# Shaping a minibinder against a NIPSNAP protein

The target, a NIPSNAP domain-containing protein from Sphingomonadaceae: MIVEERNYSFAPADIGPFLAIYEKEGVHIAKRVLGNLLGYFRTEIGPDLNEIVHLWGFEDLNDRAVRRQALWADPEWRAFAARCPSPVRQRNRLLMPTAWSPIR

The starting binder, 82 residues long: MEGRPPTMEDLEEARARIRALAAAGNASALLWELFYLADQLQELILFAEYKGMDPEEFRRLKETIEELRREAEEAIEYLESR

Here is the predicted structure of the unmutated complex.
Amino acid sequence: MIVEERNYSFAPADIGPFLAIYEKEGVHIAKRVLGNLLGYFRTEIGPDLNEIVHLWGFEDLNDRAVRRQALWADPEWRAFAARCPSPVRQRNRLLMPTAWSPIR
Amino acid sequence: MEGRPPTMEDLEEARARIRALAAAGNASALLWELFYLADQLQELILFAEYKGMDPEEFRRLKETIEELRREAEEAIEYLESR
């Protein structure tokens, strides 16, 4: 399994509305298409209080490629994105679990 | 199902969306398109690295992605300057 960590930074006024719409609509679409939500977190203490961090598991790079393409092609996802605030910055990294990781 | 790199068809569809969003004045949706294009660039690079790709095709796709990013960025900048 590989793990993708995605970080979204928001304008201060946008993070609350984003999380509300994501909870109601976005999470169900994302879980259906991406398949393996490992965690979804809002920064409580840190350098950017308007940052979220979310983690997704995939079998391999091919599985990720197929699922990410399907997400962006999904009409429900596109409709959701059109109604919610966009982050102002996105970063990601692809991670390989170690043998002792409970997520592997 | 086998994963694939972005195609010129994918990018032409993105071009159409970007132009429609710019005409509609929707800067927030244009930002989402920028993140989509960043994902497509990353996917293109990963596919070329791990599966291999014709260098000419890689260059053409990469240049097209970068052109679309500039178009979306310019549209956002114009909308935010009003």
């Amino acid at each position: 399994m590989i793990v993708e960590e995605r970080n979204y930074s928001f304008a201060p006024a946008d993070i609350g509305p984003f999380l509300a719409i994501y909870e109601k609509e976005g999470v169900h679409i994302a879980k259906r298409v991406l398949g393996n939500l490992l965690g979804y977190f809002r920064t409580e203490i840190g350098p950017d209080l308007n940052e979220i961090v979310h983690l997704w598991g995939f079998e391999d790079l091919n599985d990720r490629a197929v699922r990410r393409q399907a997400l962006w092609a999904d009409p429900e996802w596109r409709a959701f994105a059109a109604r919610c605030p966009s982050p102002v910055r996105q970063r990601n990294r692809l991670l390989m679990p170690t043998a002792w990781s409970p997520i592997r | 199902m086998e994963g694939r790199p972005p195609t010129m068809e994918d990018l032409e569809e993105a071009r159409a969306r970007i132009r429609a969003l710019a005409a509609a004045g929707n800067a927030s949706a244009l930002l989402w398109e920028l993140f989509y294009l960043a994902d497509q660039l990353q996917e293109l690079i990963l596919f070329a690295e791990y599966k291999g790709m014709d260098p000419e095709e890689f260059r053409r796709l990469k240049e097209t992605i970068e052109e679309l990013r500039r178009e979306a960025e310019e549209a956002i900048e114009y909308l935010e300057s009003r």

The target's site combines a helical stretch from L61 to A81, a loop from C84 to P87, and strands carrying R6, Y8, Q90 and N92. The binder meets it mainly through its second helix and its N-terminal loop.

All structures and binding changes here are computed predictions, not observations. Each variant is built on and compared with the reference, the best design so far.

## 1. Y36A and Q42A

In the second helix, binder Y36 rests against target W72, while binder Q42 hydrogen-bonds to target R64 and N92. What does replacing both with alanine do to predicted affinity?

It lowers it, and the variant cannot be placed reliably. Alanine offers neither a ring nor a polar tip, but either loss could be responsible. The starting design remains the reference.

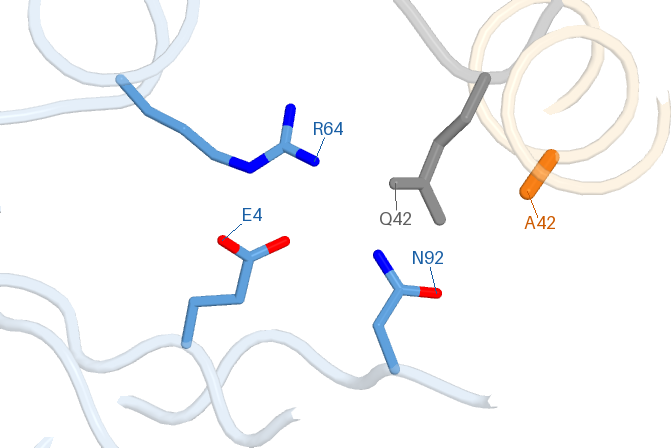
Q42A near target E4, R64 and N92, with the old side chain gray, the new one orange and target residues blue. Throughout, dashed lines are the polar contacts of just the one model drawn; the description keeps to bonds found in a majority of the models.

## 2. S28N

Binder S28, early in the second helix, hydrogen-bonds to the backbone of target S86. Does S28N strengthen the modelled hold?

Yes, predicted binding strengthens. Asparagine bonds to the backbone of both target C84 and S86 and lies against P85, while binder W32 gains contacts with the same loop. The longer amide probably reaches backbone that serine cannot. This variant becomes the reference.

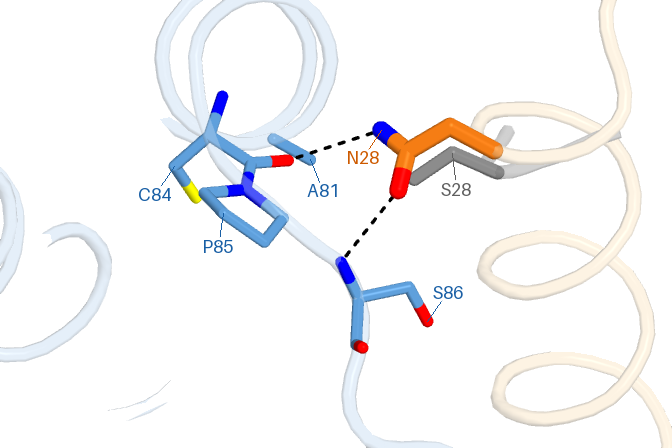
S28N beside target A81, C84, P85 and S86.

## 3. F35E

Binder F35 sits against target Y8, P87 and Q90. Is the F35E variant predicted to bind more strongly than the reference, or more weakly?

Far more weakly, with no dependable binding arrangement. Burying a carboxylate on this partly nonpolar patch probably costs too much lost hydration. The reference stands.

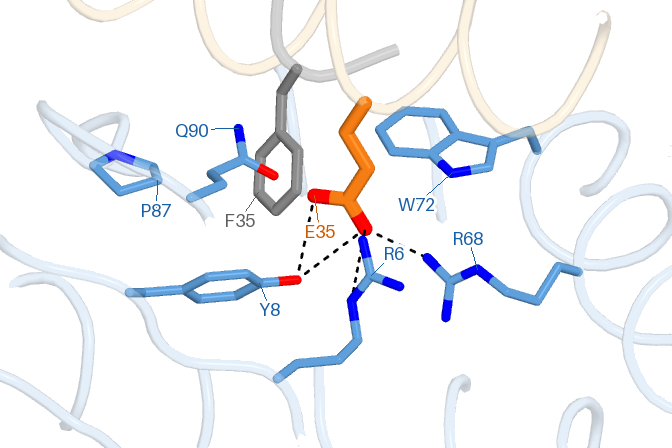
F35E among target R6, Y8, R68, W72, P87 and Q90.

## 4. E43D and F47Y

Binder E43 forms a salt bridge with target R64; F47, a helical turn later, has no lasting target contact. What do E43D and F47Y together do to computed affinity?

They lower it sharply, leaving the binder's placement uncertain. The shorter acid may fit poorly, or the added hydroxyl may interfere; the pair cannot tell us which. Neither is kept.

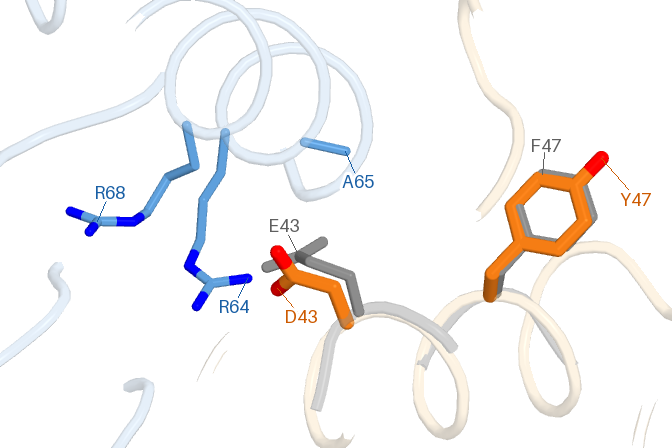
E43D and F47Y, laid onto the earlier design's pose, with target R64, A65 and R68.

## 5. L46H

Binder L46, on the second helix, grazes target R64 and L94. Does L46H tighten predicted binding?

No, it becomes much weaker. Histidine still brushes target R64 but no longer L94. A polar ring may suit this spot less than leucine, though such faint contacts hardly explain so large a drop. Leucine stays.

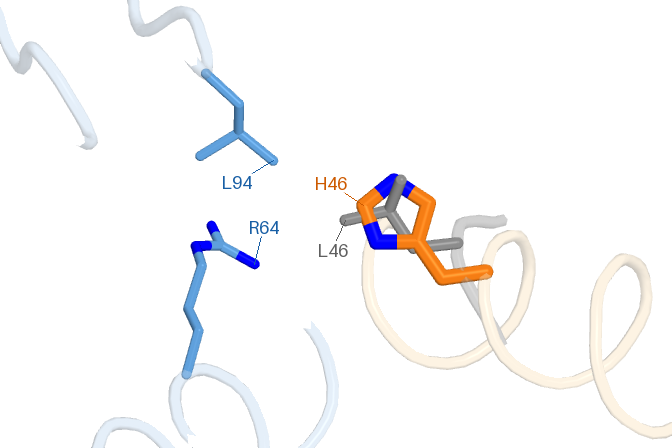
L46H near target R64 and L94.

## 6. Y36D and L46Q

Binder Y36 leans on target W72, and L46 lightly meets target R64 and L94. With Y36D and L46Q, should we expect a stronger binder or a weaker one?

A far weaker one in the prediction, with no trustworthy placement. Both substitutions trade hydrophobic surface for polar groups, a plausible cost that cannot be divided between them. Both are dropped.

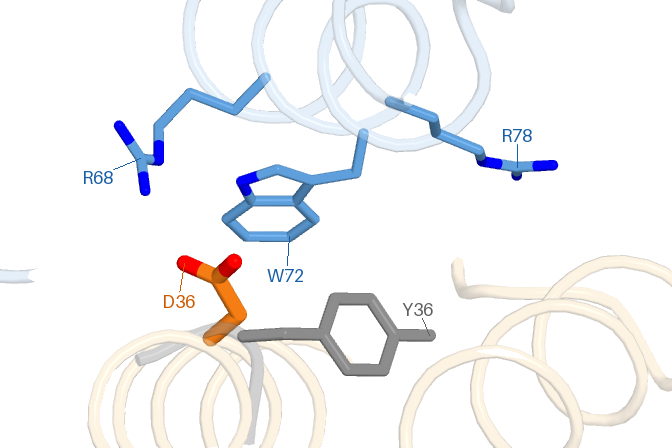
Y36D near target R68, W72 and R78.

## 7. N28K

Binder N28 bonds to the backbone of target C84 and S86 and touches P85. What does N28K do to modelled affinity?

It cuts it steeply, and no convincing complex emerges. Lysine is long and charged and cannot accept hydrogen bonds, so it probably fits this loop less well than compact, neutral serine or asparagine. N28 is retained.

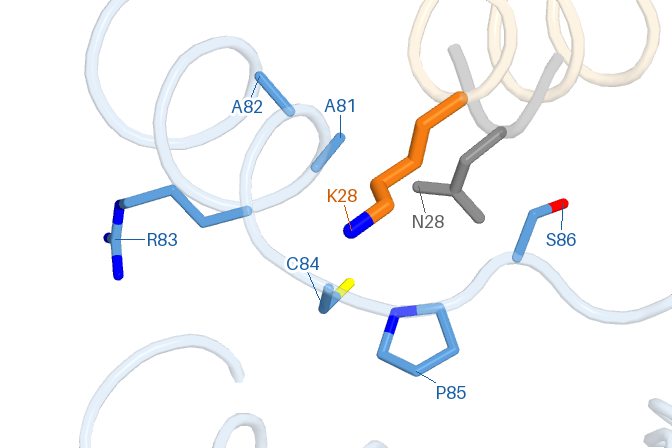
N28K beside the target stretch from A81 to S86.

## 8. R4M

Binder R4, in the N-terminal loop, lies against target Q69. Does R4M improve the predicted grip?

No, the computed grip is much weaker and the binder's position doubtful. Methionine keeps a long chain but loses the charge and hydrogen-bond donors, which may help organize the loop. The Q69 contact alone does not explain the result. Arginine stays.

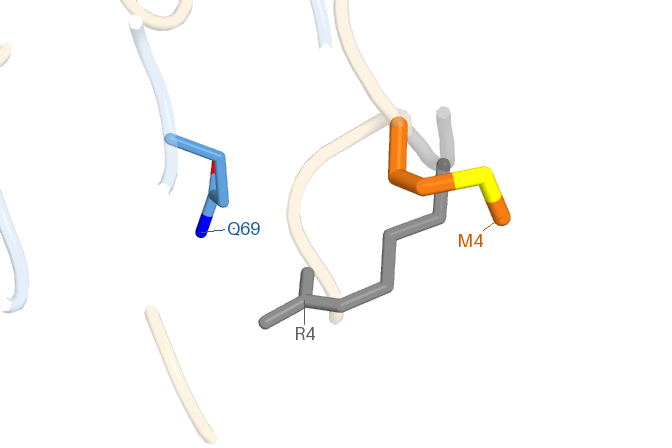
R4M, laid onto the earlier design's pose, near target Q69.

## 9. Q42R

Binder Q42 links target R64 and N92 through hydrogen bonds. Is Q42R expected to make a stronger or a weaker binder?

A much weaker one is predicted, without a reliable docking arrangement. Arginine probably crowds the space and brings positive charge too near target R6 and R64, despite the nearby acid E4. The reference is unchanged.

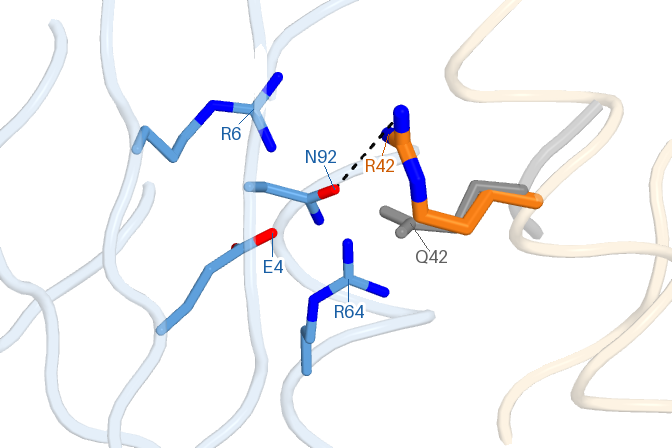
Q42R among target E4, R6, R64 and N92.

## 10. G3E

Binder G3, in the N-terminal loop, uses its backbone to hydrogen-bond with target N62. What happens to computed affinity with G3E?

It falls a long way, and the complex becomes uncertain. Glycine may allow a bend or close approach that glutamate cannot, whatever attraction the target's arginines offer. Glycine is kept.

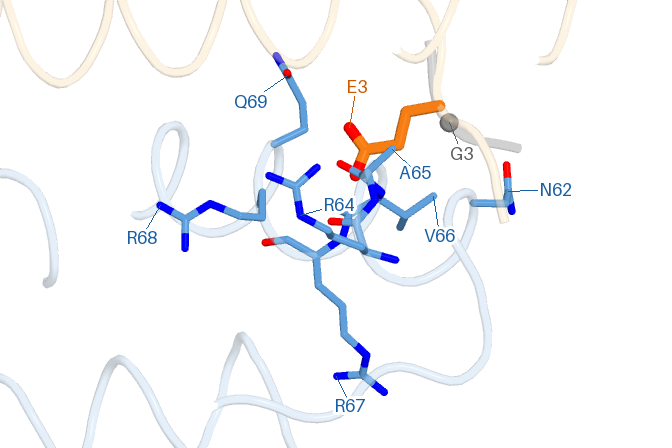
G3E, laid onto the earlier design's pose, with target N62 and R64 through Q69.

## 11. F35V and K51R

Binder F35 contacts target Y8, P87 and Q90, while K51, far along the same helix, has no consistent partner. Do F35V and K51R strengthen predicted binding?

Yes, they do. Valine meets target W72, P87 and Q90, and arginine just reaches target N62. Binder L31 gains contact with target V88, although binder D39 loses its salt bridge to target R68. A smaller side chain that remains nonpolar may let the helix settle better, but neither substitution can be credited alone. Both enter the reference.

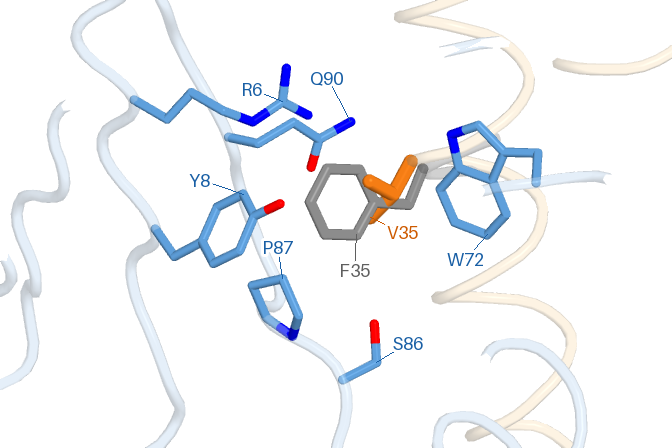
F35V among target R6, Y8, W72, S86, P87 and Q90.

## 12. E2F

Binder E2, in the N-terminal loop, only skims target N62 and V66. Does the E2F variant come out as a stronger or a weaker binder?

A far weaker one, as computed. Phenylalanine settles against target L61 and bonds through its backbone to N62, but binder M1 loses target V66 and binder L31 loses target V88. Accommodating the ring may disturb the wider fit. E2 remains.

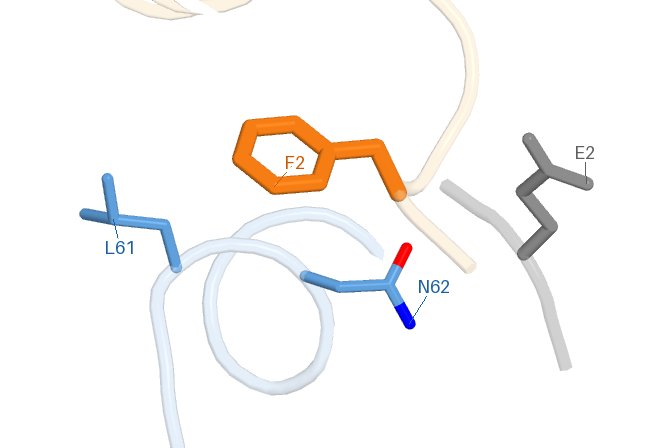
E2F near target L61 and N62, with the old binder laid onto the new pose.

## 13. E43I

Binder E43 pairs with target R64 and rests on A65. What does E43I do to predicted affinity?

It raises it. Isoleucine gives up the salt bridge and nestles against target A65 and Q69. Binder Q40 gains a hydrogen bond to target Q69, while binder V35 slips off target P87 and Q90. Covering this helical surface is apparently worth more than an ion pair competing with water. This is the new reference.

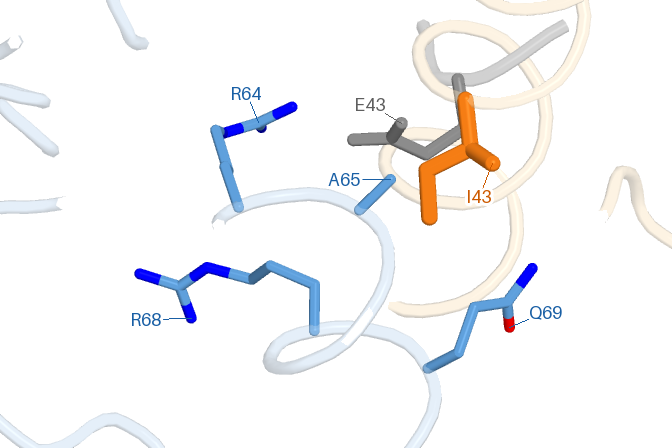
E43I beside target R64, A65, R68 and Q69.

## 14. P6F

Binder P6, in the N-terminal loop, makes glancing contact with target Q69. Does P6F strengthen the modelled hold?

No, predicted binding is much weaker. The ring only grazes target A65 and Q69, and the binder shifts. New contacts form, including one from binder R4's backbone to target N62, but binder M1 and G3 lose their bonds to that residue and binder N28 leaves target P85. Proline's rigidity probably keeps the loop aligned, and it is retained.

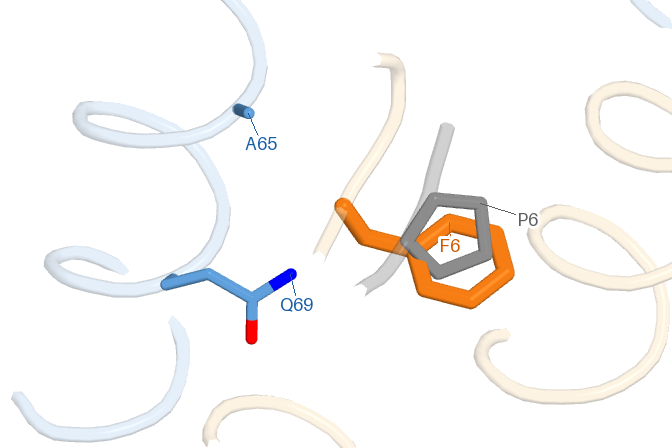
P6F near target A65 and Q69, with the old binder laid onto the new pose.

## 15. I43D

Binder I43 covers target A65 and Q69. Is the I43D variant predicted to be the stronger binder or the weaker?

The weaker, by a wide margin. Aspartate restores the salt bridge with target R64, and binder W32, V35 and L46 gain contacts. However, the packing at position 43 disappears, along with binder Q40's bond to target Q69. This supports the inference that nonpolar coverage matters more here than charge pairing. I43 stays.

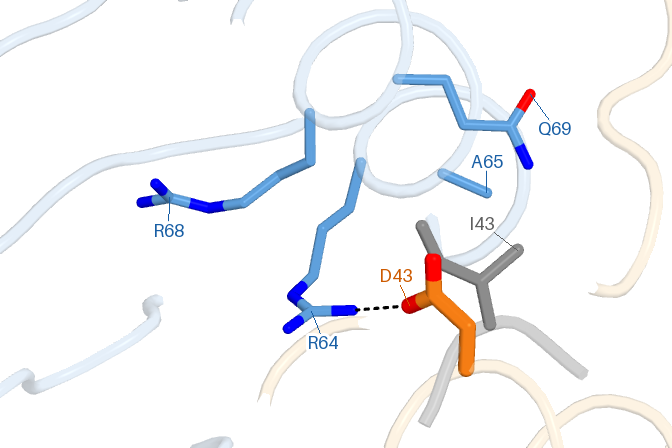
I43D beside target R64, A65, R68 and Q69.

## 16. F47H

Binder F47, on the second helix, makes no persistent contact with the target. What does F47H do to computed affinity?

It raises it. Histidine has no steady target partner either, though binder R4 gains a backbone hydrogen bond to target Q69. An indirect effect on the loop is possible, but the contacts give no clear explanation. H47 joins the reference.

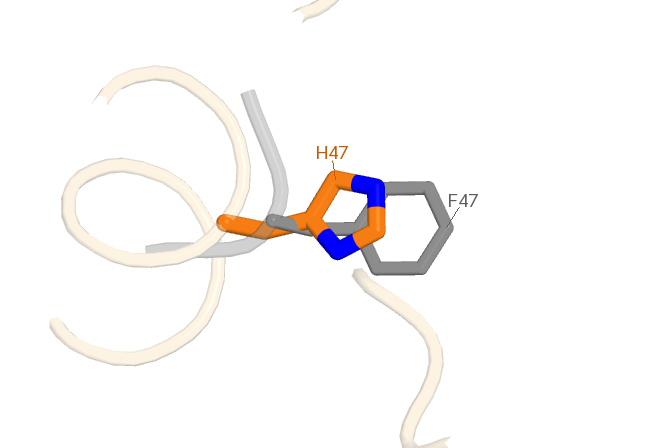
F47H, with no target residue close enough to be drawn.

## 17. Q40R

Binder Q40, midway along the second helix, hydrogen-bonds to target Q69. Does Q40R strengthen predicted binding?

No, it weakens it greatly. Arginine lies against target Q69 without bonding to it. Binder R4, W32 and V35 gain packing, but R4's backbone bond to target Q69 disappears, as does binder I43's contact there. The bulkier, charged group probably disrupts this cluster and may be repelled by target R68. Q40 is kept.

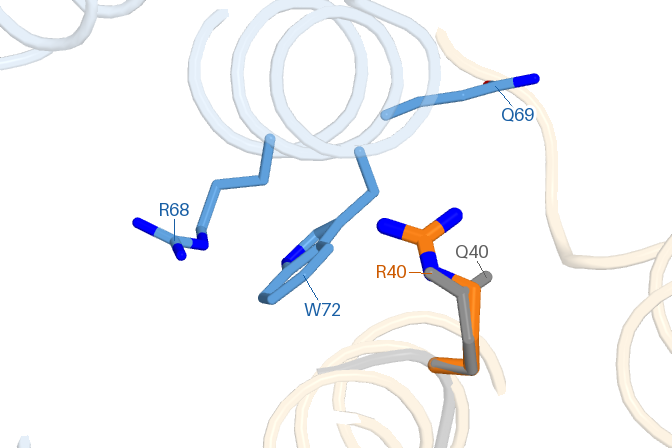
Q40R near target R68, Q69 and W72.

## What this target wants from a binder

The best design comes from variant 16 and carries S28N, F35V, E43I, F47H and K51R. Its modelled interface is confident, and it is predicted to bind far better than the starting design.

Its sequence: MEGRPPTMEDLEEARARIRALAAAGNANALLWELVYLADQLQILILHAEYRGMDPEEFRRLKETIEELRREAEEAIEYLESR

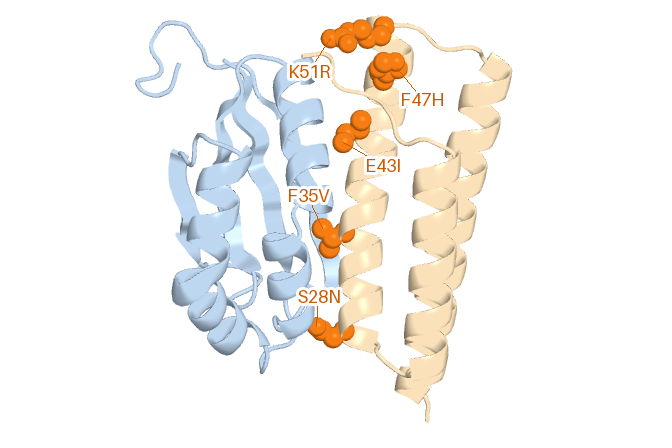
The final complex, with the target pale blue, the binder pale orange and side chains that differ from the start as orange spheres.

The predictions favor a second helix that mixes nonpolar packing with well-placed polar groups. At the target's C84–P87 loop, binder position 28 suits a compact amide, alongside L31 and the extensively engaged W32. Target W72 is met by binder V35 and Y36, and target A65 and Q69 favor a hydrophobic side chain at binder position 43.

Neutral glutamines at binder positions 40 and 42 supply hydrogen bonds. Binder E33 and D39 pair with target R78 and R6, although they, like L31 and W32, are never varied. The predictions also favor keeping binder L46 and the N-terminal loop, including E2, G3, R4 and P6, and placing histidine at 47.

They argue against long positive side chains at binder positions 28, 40 and 42, acids at 35 and 43, and phenylalanine at 2 or 6. Even on this arginine-rich site, a salt bridge can be worth less in the model than the packing it replaces.